Mutations in a minibinder designed against ribonuclease VapC

The target was ribonuclease VapC from the Microgenomates group. Its binding site was a largely helical surface that combined hydrophobic patches with several charged side chains.

Target sequence: MLYLVDTDRVISYLKGRGGAVKQLQHLEGKLCLSVISLAEILEGIYFFGEIRQKVLALNMFLTGVKILDVDYRVVDEFAKARVVLRKQGNLIDNMDLLIASTALAHKLTLITGNKKHFERVKGLRLFKGSFAD

Starting binder, 65 residues: MDFFNTKTVLKLLAVRIPKNKKRRRIWKRILRLFQKLLGNKKKSKDDEDKIKDRIQKEIEELKKA

This is the structural model for those sequences.
Amino acid sequence: MLYLVDTDRVISYLKGRGGAVKQLQHLEGKLCLSVISLAEILEGIYFFGEIRQKVLALNMFLTGVKILDVDYRVVDEFAKARVVLRKQGNLIDNMDLLIASTALAHKLTLITGNKKHFERVKGLRLFKGSFAD
Amino acid sequence: MDFFNTKTVLKLLAVRIPKNKKRRRIWKRILRLFQKLLGNKKKSKDDEDKIKDRIQKEIEELKKA
Repeated sequence: MLYLVDTDRVISYLKGRGGAVKQLQHLEGKLCLSVISLAEILEGIYFFGEIRQKVLALNMFLTGVKILDVDYRVVDEFAKARVVLRKQGNLIDNMDLLIASTALAHKLTLITGNKKHFERVKGLRLFKGSFAD
Repeated sequence: MDFFNTKTVLKLLAVRIPKNKKRRRIWKRILRLFQKLLGNKKKSKDDEDKIKDRIQKEIEELKKA
């Protein structure tokens, strides 16, 4: 698995946005997803209803994606990155930093529509392709 | 903002039929079950739950394949 896909790209895919659809279908079999992103997706499902059928459809999509937990390696990367960013006065959202730290711990390239926030994270590789949605 | 539309997601997955024969058969069964679930034909709650239960079982089989 070579890539970690950010929450916004998965949401764009689930909405049927052409850029995200092409991008994620092209990378089939190479995708990981953070449990942080999964939690954000599930929150939306639980908030708006039709829960069971949406969860079943999501699970069908996820059979081809590796889910990565927040384990000690991820936590260690998060703590180190957060200290650096805090000292610089450049903190990003903690959920975004946990996603970035997952990519760092697993040496994955991050796919995101919000490159500006993630460019602050030292050592994080960002997918260079862009598909506007 | 409800970002999730089950019909849209299933249309996307319908063009991604796996190459593996066993996975392909399971995948197609799941899509047919979703078509039955989401169709306009009126169903009892028990009938809907039976379809959802079957979809869940098929997804577990897909994970094993």

All structures, and all reported gains and losses, were computational estimates rather than measurements. The binder engaged the site through an N-terminal loop and three helices. Each variant was made from the current lead, initially the starting design, and compared with it. Mutated residues belonged to the binder, and their partners are marked as the target's.

(1) Phe4 to Trp was combined with Lys52 to Glu. In the loop, Phe4 had touched target Leu14, Ile45, Lys54, Ala57 and Leu58; on helix 3, Lys52 had lain against target Arg52 and Leu56. The modelled interface improved, and this variant became the current lead. Trp4 contacted target Leu14, Lys15, Ile45 and Lys54, while Glu52 added a salt bridge to target Arg52. Turning repulsion into attraction plausibly helped, although neither mutation was tested alone.

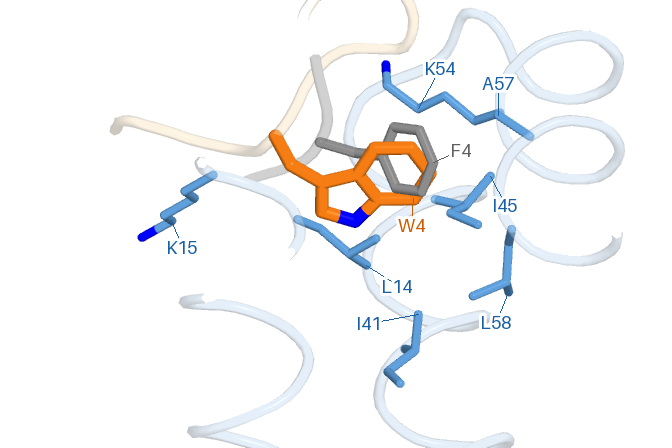
Phe4 (gray) to Trp (orange), with target residues including Leu14, Ile45 and Lys54 in blue. These views use one predicted model apiece and draw its polar contacts as dashes; a bond that most other predictions lack is treated as absent in the text.

(2) Asp53 to Gln and Ile59 to Glu altered helix 3, where Asp53 had paired with target Arg52 and Ile59 had touched target Leu56, Asn59 and Met60. The variant came out far behind in the prediction. It could not be placed reliably, perhaps because it removed a salt bridge and brought a charge to a hydrophobic patch.

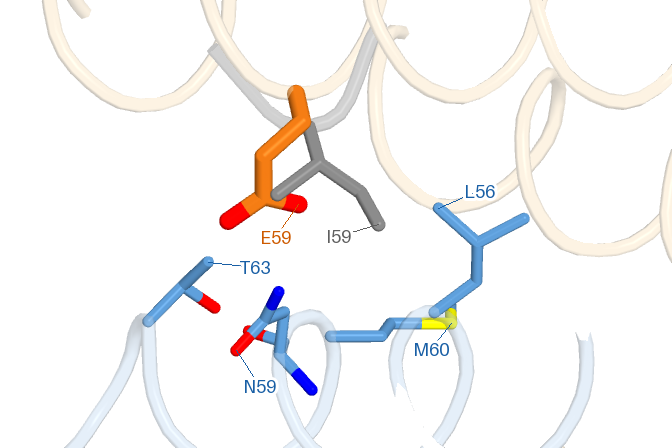
Ile59 to Glu, overlaid on the lead's pose near target Leu56, Asn59 and Met60.

(3) Leu12 to His and Val15 to Ala in helix 1 accompanied Leu31 to Ile and Leu38 to Ala in helix 2. Leu12 had contacted target Tyr13 and Val21, and Leu31 target Met60; the other two were peripheral. The set was expected to hurt greatly. His12 exchanged target Tyr13 for Gly16, Ile31 kept its partner, and neither alanine held a contact. Reduced hydrophobic packing may have contributed.

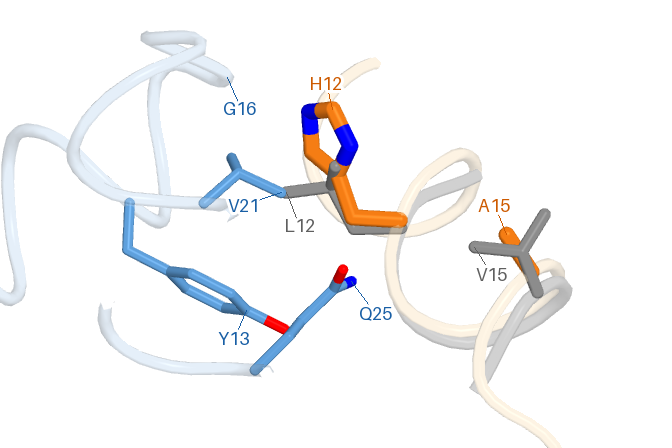
Leu12 to His and Val15 to Ala, near target Tyr13, Val21 and Gln25.

(4) This variant carried Phe3 to Leu, Glu52 to Asp, Ile55 to Val and Leu62 to Phe. Phe3 had rested against target Gly44, Ile45, Phe48 and Lys54, and the helix 3 residues against target Arg52, Leu56 and Thr63. The modelled interface deteriorated severely, leaving no dependable binding geometry. Trimming three contacting side chains may have left them short of their partners.

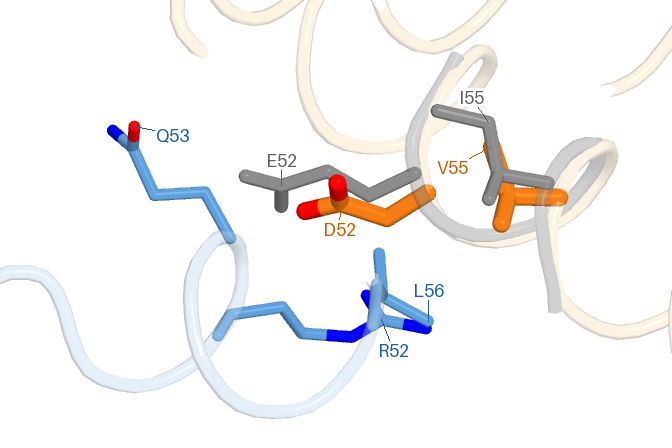
Glu52 to Asp and Ile55 to Val, overlaid on the lead's pose near target Arg52 and Leu56.

(5) Ile30 to Thr, Glu52 to Asn, Ile55 to Arg and Leu62 to Thr replaced residues that had met target Met60, Arg52, Leu56 and Thr63, respectively. They were expected to reduce affinity sharply. The binder's placement became uncertain, plausibly because three hydrophobic contacts turned polar and an acidic partner of target Arg52 disappeared.

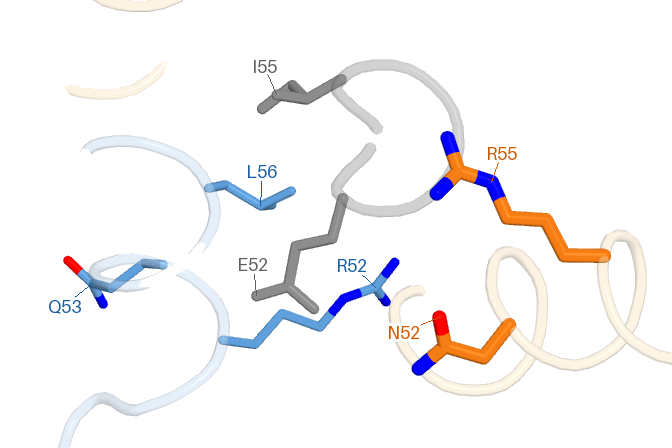
Glu52 to Asn and Ile55 to Arg, overlaid on the lead's pose near target Arg52 and Leu56.

(6) Trp4 to Val was paired with Thr8 to Tyr. Trp4 had lain among target Leu14, Lys15, Ile45 and Lys54, while Thr8 had grazed target Leu14 through Gly16. The pair came out far behind in the prediction, without a credible docked arrangement. Valine probably filled too little space, and tyrosine may have needed too much.

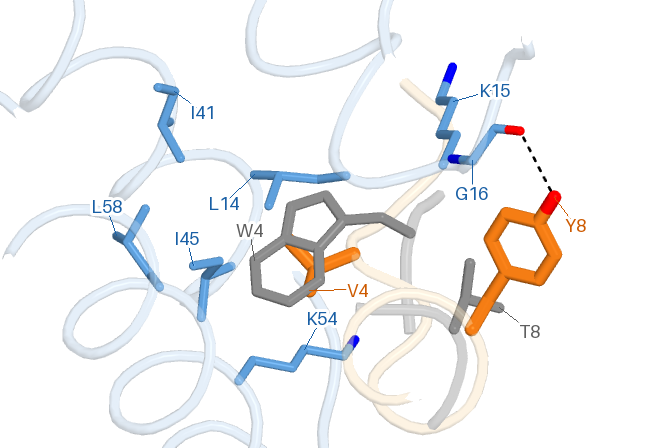
Trp4 to Val and Thr8 to Tyr, near target Leu14, Lys15 and Ile45.

(7) The mutations were Phe3 to His, Arg16 to Gln, Leu38 to Met and Asp53 to Tyr. Phe3 had packed around target Ile45, Leu38 had brushed target Gln53, and Arg16 and Asp53 had paired with target Glu28 and Arg52, respectively. The combination was expected to hurt badly. No reliable complex emerged, possibly reflecting the removal of both salt bridges and a more polar ring at position 3.

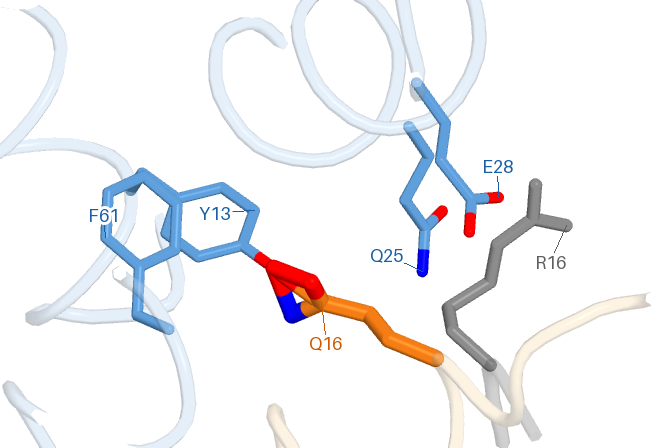
Arg16 to Gln, near target Gln25 and Glu28.

(8) Asn5 to His joined Ile30 to Leu, Ile59 to Leu and Leu62 to Met. Asn5 had skimmed target Lys54, while the others had covered target Leu56, Asn59, Met60 and Thr63. The modelled interface deteriorated markedly. His5 made no lasting contact, but all three hydrophobic replacements kept their partners, so the contacts did not explain a loss this large.

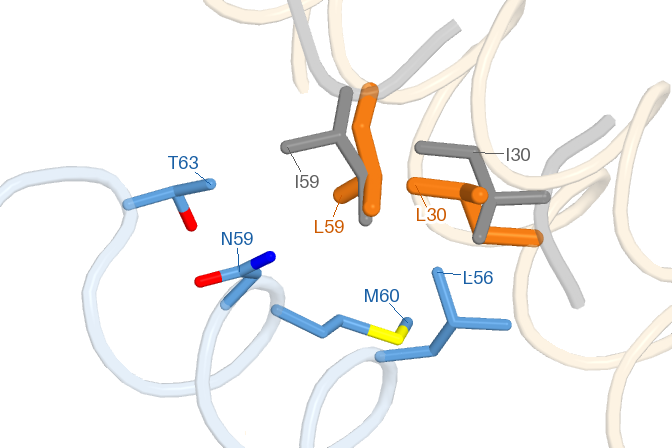
Ile59 to Leu and Ile30 to Leu, near target Leu56, Asn59 and Met60.

(9) Ile30 to Thr, Phe34 to Leu and Leu37 to Gln in helix 2 came with Ile59 to Val. Both isoleucines had touched target Met60, Phe34 had covered target Leu56 and Ala57, and Leu37 had grazed target Gln53. The variant came out far behind in the prediction. Leu34 traded target Ala57 for Met60, Val59 retained only target Asn59, and binder Asp53 and Gln56 lost their bonds to target Arg52. Smaller side chains probably loosened the fit.

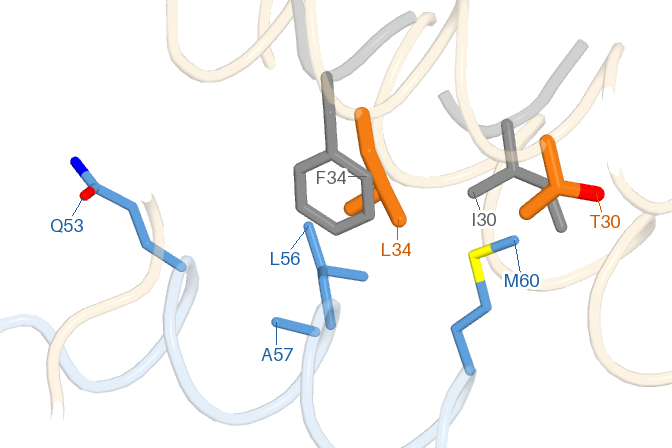
Phe34 to Leu and Ile30 to Thr, near target Leu56, Ala57 and Met60.

(10) Thr8 to Leu and Leu38 to Phe changed residues in light contact with the target, the first at its Leu14 through Gly16 and the second at its Gln53. They were expected to reduce affinity greatly. Crowding by the larger side chains was possible, but the pose was too uncertain to show a cause.

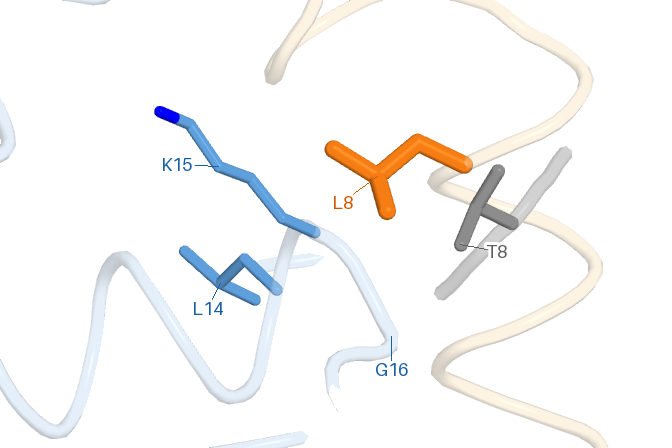
Thr8 to Leu, near target Leu14, Lys15 and Gly16.

(11) Leu31 to Val, Phe34 to Leu, Leu38 to Asn and Ile55 to Glu affected residues that together had covered target Leu56, Ala57 and Met60 and brushed its Gln53. The modelled interface deteriorated severely. The binder found no well-defined position, perhaps because its hydrophobic face shrank and acquired a charge opposite target Leu56.

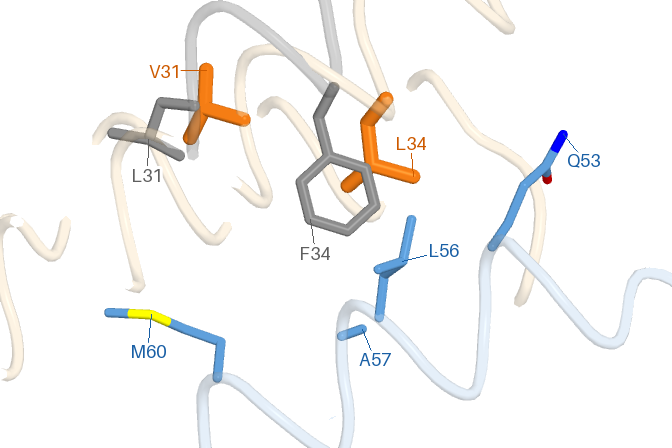
Phe34 to Leu and Leu31 to Val, near target Leu56, Ala57 and Met60.

(12) Trp4 to Phe was made with Thr6 to Ile, Leu12 to Val and Trp27 to Gln. Trp4 had occupied the patch around target Leu14, and Thr6 had hydrogen-bonded to target Gln53. Leu12 had touched target Tyr13 and Val21, and Trp27 target Met60. The set was expected to hurt greatly. Phe4 and Gln27 kept their partners, but Ile6 lost the hydrogen bond and Val12 lost target Val21. The missing bond and the polar residue beside target Met60 were plausible causes.

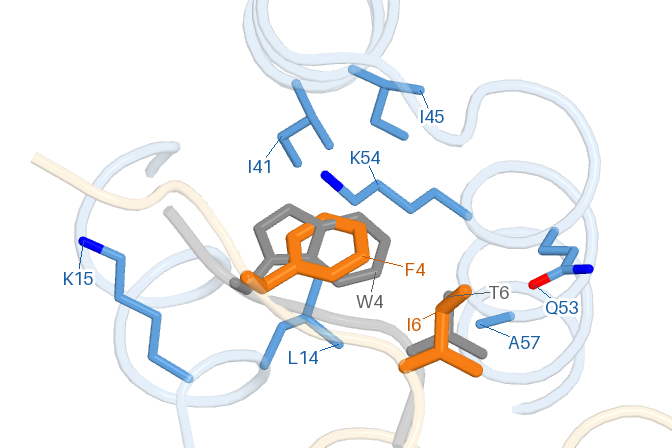
Trp4 to Phe and Thr6 to Ile, near target Leu14, Ile45 and Gln53.

(13) This variant combined Phe3 to Ser, Leu13 to Gln, Phe34 to Ile and Leu62 to Phe. The old residues' partners had included target Ile45, Phe61, Leu56 and Thr63, respectively. It came out far behind in the prediction. Ser3 scarcely reached the target, and Ile34 met only target Met60. A new hydrogen bond from Gln13 to target Tyr13 apparently could not offset the lost aromatic packing.

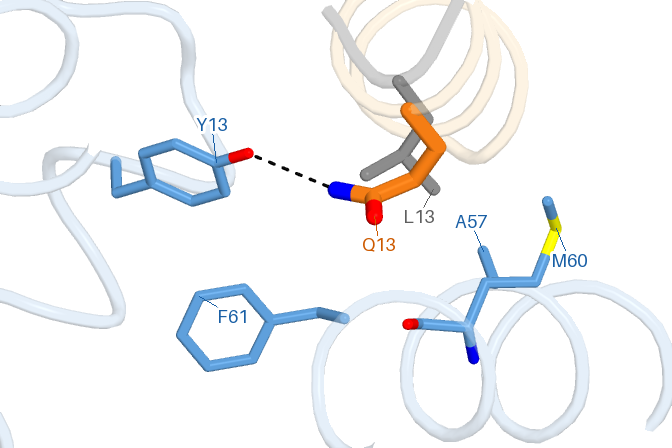
Leu13 to Gln, near target Tyr13, Met60 and Phe61.

(14) Asp2 to Glu accompanied Val9 to Tyr. Asp2 had made a backbone hydrogen bond to target Lys15 and a salt bridge to target Arg17, while Val9 had touched target Leu14. The pair was expected to reduce affinity sharply. Glu2 lost both bonds. Tyr9 added packing and a hydrogen bond with target Ala57, but binder Leu13 lost target Phe61, suggesting that the ring disturbed neighboring packing.

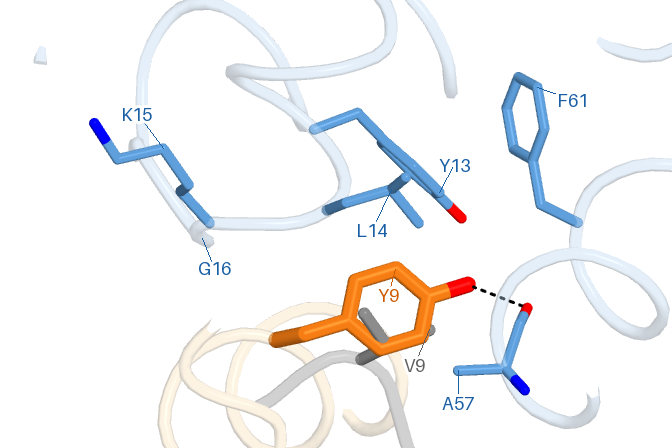
Val9 to Tyr, near target Leu14, Ala57 and Phe61.

(15) Phe3 to Tyr, Thr6 to Ser, Asp53 to Arg and Ile59 to Ala replaced residues whose partners had included target Ile45, Gln53, Arg52 and Leu56, respectively. The modelled interface deteriorated greatly, and the binder shifted. Tyr3 moved to target Asp8 and Ile11, Ser6 and Arg53 held no contacts, and Ala59 kept only target Met60. Repulsion from target Arg52 and reduced packing may both have contributed.

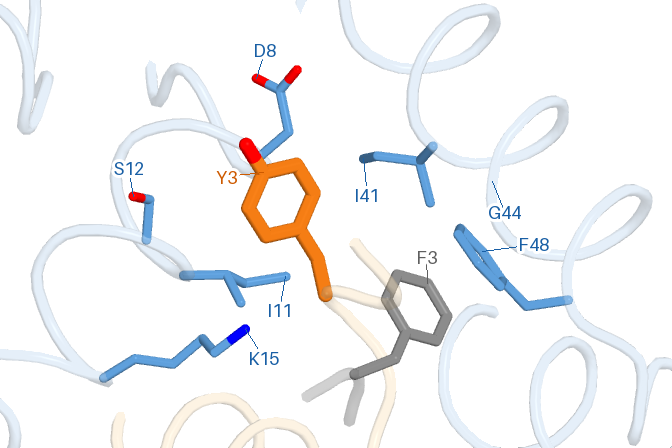
Phe3 to Tyr, near target Asp8, Ile11 and Phe48.

(16) Phe3 to Val was paired with Ile59 to Met. Phe3 had contacted target Gly44, Ile45, Phe48 and Lys54, and Ile59 target Leu56, Asn59 and Met60. The variant came out far behind in the prediction. In an altered pose, Val3 merely grazed target Lys15 and Met59 lost target Leu56. Valine was probably a poor substitute for the ring anchoring the loop.

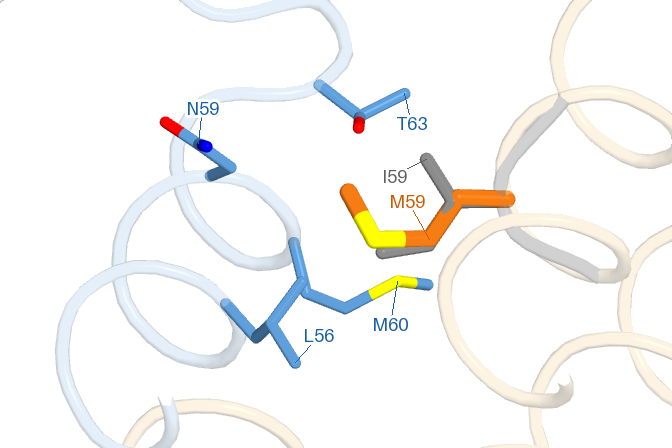
Ile59 to Met near target Leu56, Asn59 and Met60, with the earlier binder overlaid on the new pose.

(17) Trp4 to Phe, Leu12 to Thr, Leu37 to Phe and Leu62 to Phe were combined. Trp4 had packed around target Leu14, Leu12 against target Tyr13 and Val21, and Leu62 against target Thr63; Leu37 had only brushed target Gln53. The variant came out ahead in the prediction and became the current lead. Phe37 spanned target Arg52, Gln53 and Leu56, and Phe4 added a backbone hydrogen bond to target Lys54. Thr12 kept target Tyr13, Phe62 kept target Thr63, and binder Asp2 gained a salt bridge to target Lys15. The wider reach of Phe37 was a plausible contributor, although no mutation was isolated.

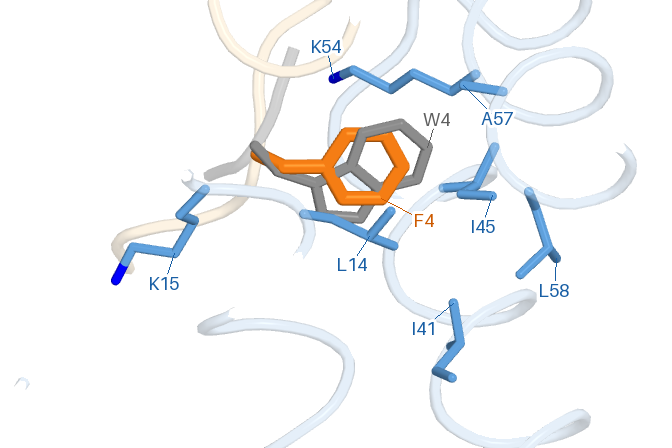
Trp4 to Phe, near target Leu14, Lys15, Ile45 and Lys54.

(18) Phe3 to Tyr came with Thr8 to Gly. Phe3 had touched target Ile11, Gly44, Ile45 and Phe48, and Thr8 target Lys15. The pair was expected to hurt greatly. Tyr3 hydrogen-bonded to the backbone of target Ile41, but binder Asp2 exchanged target Lys15 and Arg17 for Lys54 and approached the like-charged target Glu50. This rearrangement, or glycine's weak helix propensity, may have been responsible.

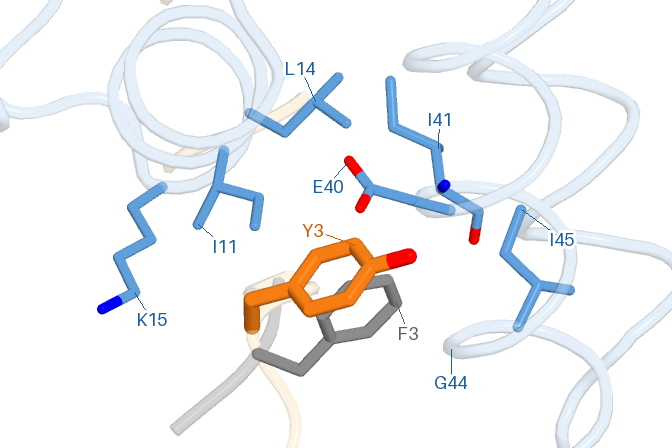
Phe3 to Tyr, near target Ile11, Ile41 and Gly44.

(19) The mutations were Phe3 to Leu, Trp27 to Asn, Phe34 to Val and Glu48 to Ile. Phe3 had packed around target Ile45, Trp27 and Phe34 had shared target Met60, and Glu48 had paired with target Arg52. The modelled interface deteriorated severely. No trustworthy pose remained, probably because three aromatic side chains and a salt bridge were removed together.

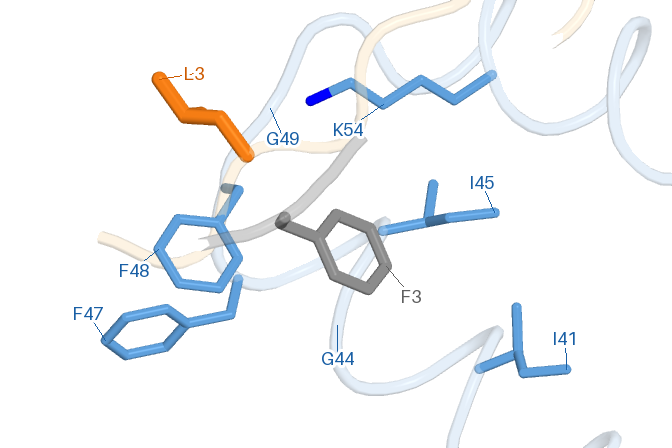
Phe3 to Leu, overlaid on the lead's pose near target Gly44, Ile45 and Phe48.

Variant 17 was the best design overall and came out ahead of the start in the prediction. It carried Leu12 to Thr, Leu37 to Phe, Lys52 to Glu and Leu62 to Phe, with position 4 restored to Phe.

Final sequence: MDFFNTKTVLKTLAVRIPKNKKRRRIWKRILRLFQKFLGNKKKSKDDEDKIEDRIQKEIEEFKKA

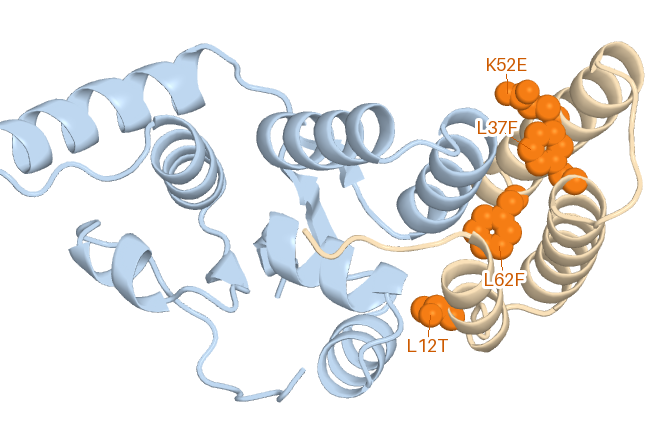
The final complex, with the target in pale blue, the binder in pale orange and side chains differing from the start as orange spheres.

Taken together, the predictions favored an aromatic N-terminal loop, with Phe3 against target Ile11, Gly44, Ile45 and Phe48, and Phe or Trp at position 4 beside target Leu14. They also favored a broad hydrophobic face over target Leu56, Ala57, Met60 and Phe61, supplied by binder Val9, Leu13, Trp27, Ile30, Phe34, Phe37, Ile55 and Ile59. Around it, the preferred charges were complementary: binder Glu48, Asp49 and Glu52 faced target Arg52, binder Asp2 faced target Lys15 and Arg17, and binder Arg16 faced target Glu28. The leads accommodated Leu or Thr at position 12 and Leu or Phe at position 62.

The predictions disfavored variants that replaced Phe3, even with Tyr, shrank Phe34, replaced Thr8, put polar residues in the hydrophobic face or removed acids near target Arg52. Because every variant carried several mutations, these preferences were inferred from combinations.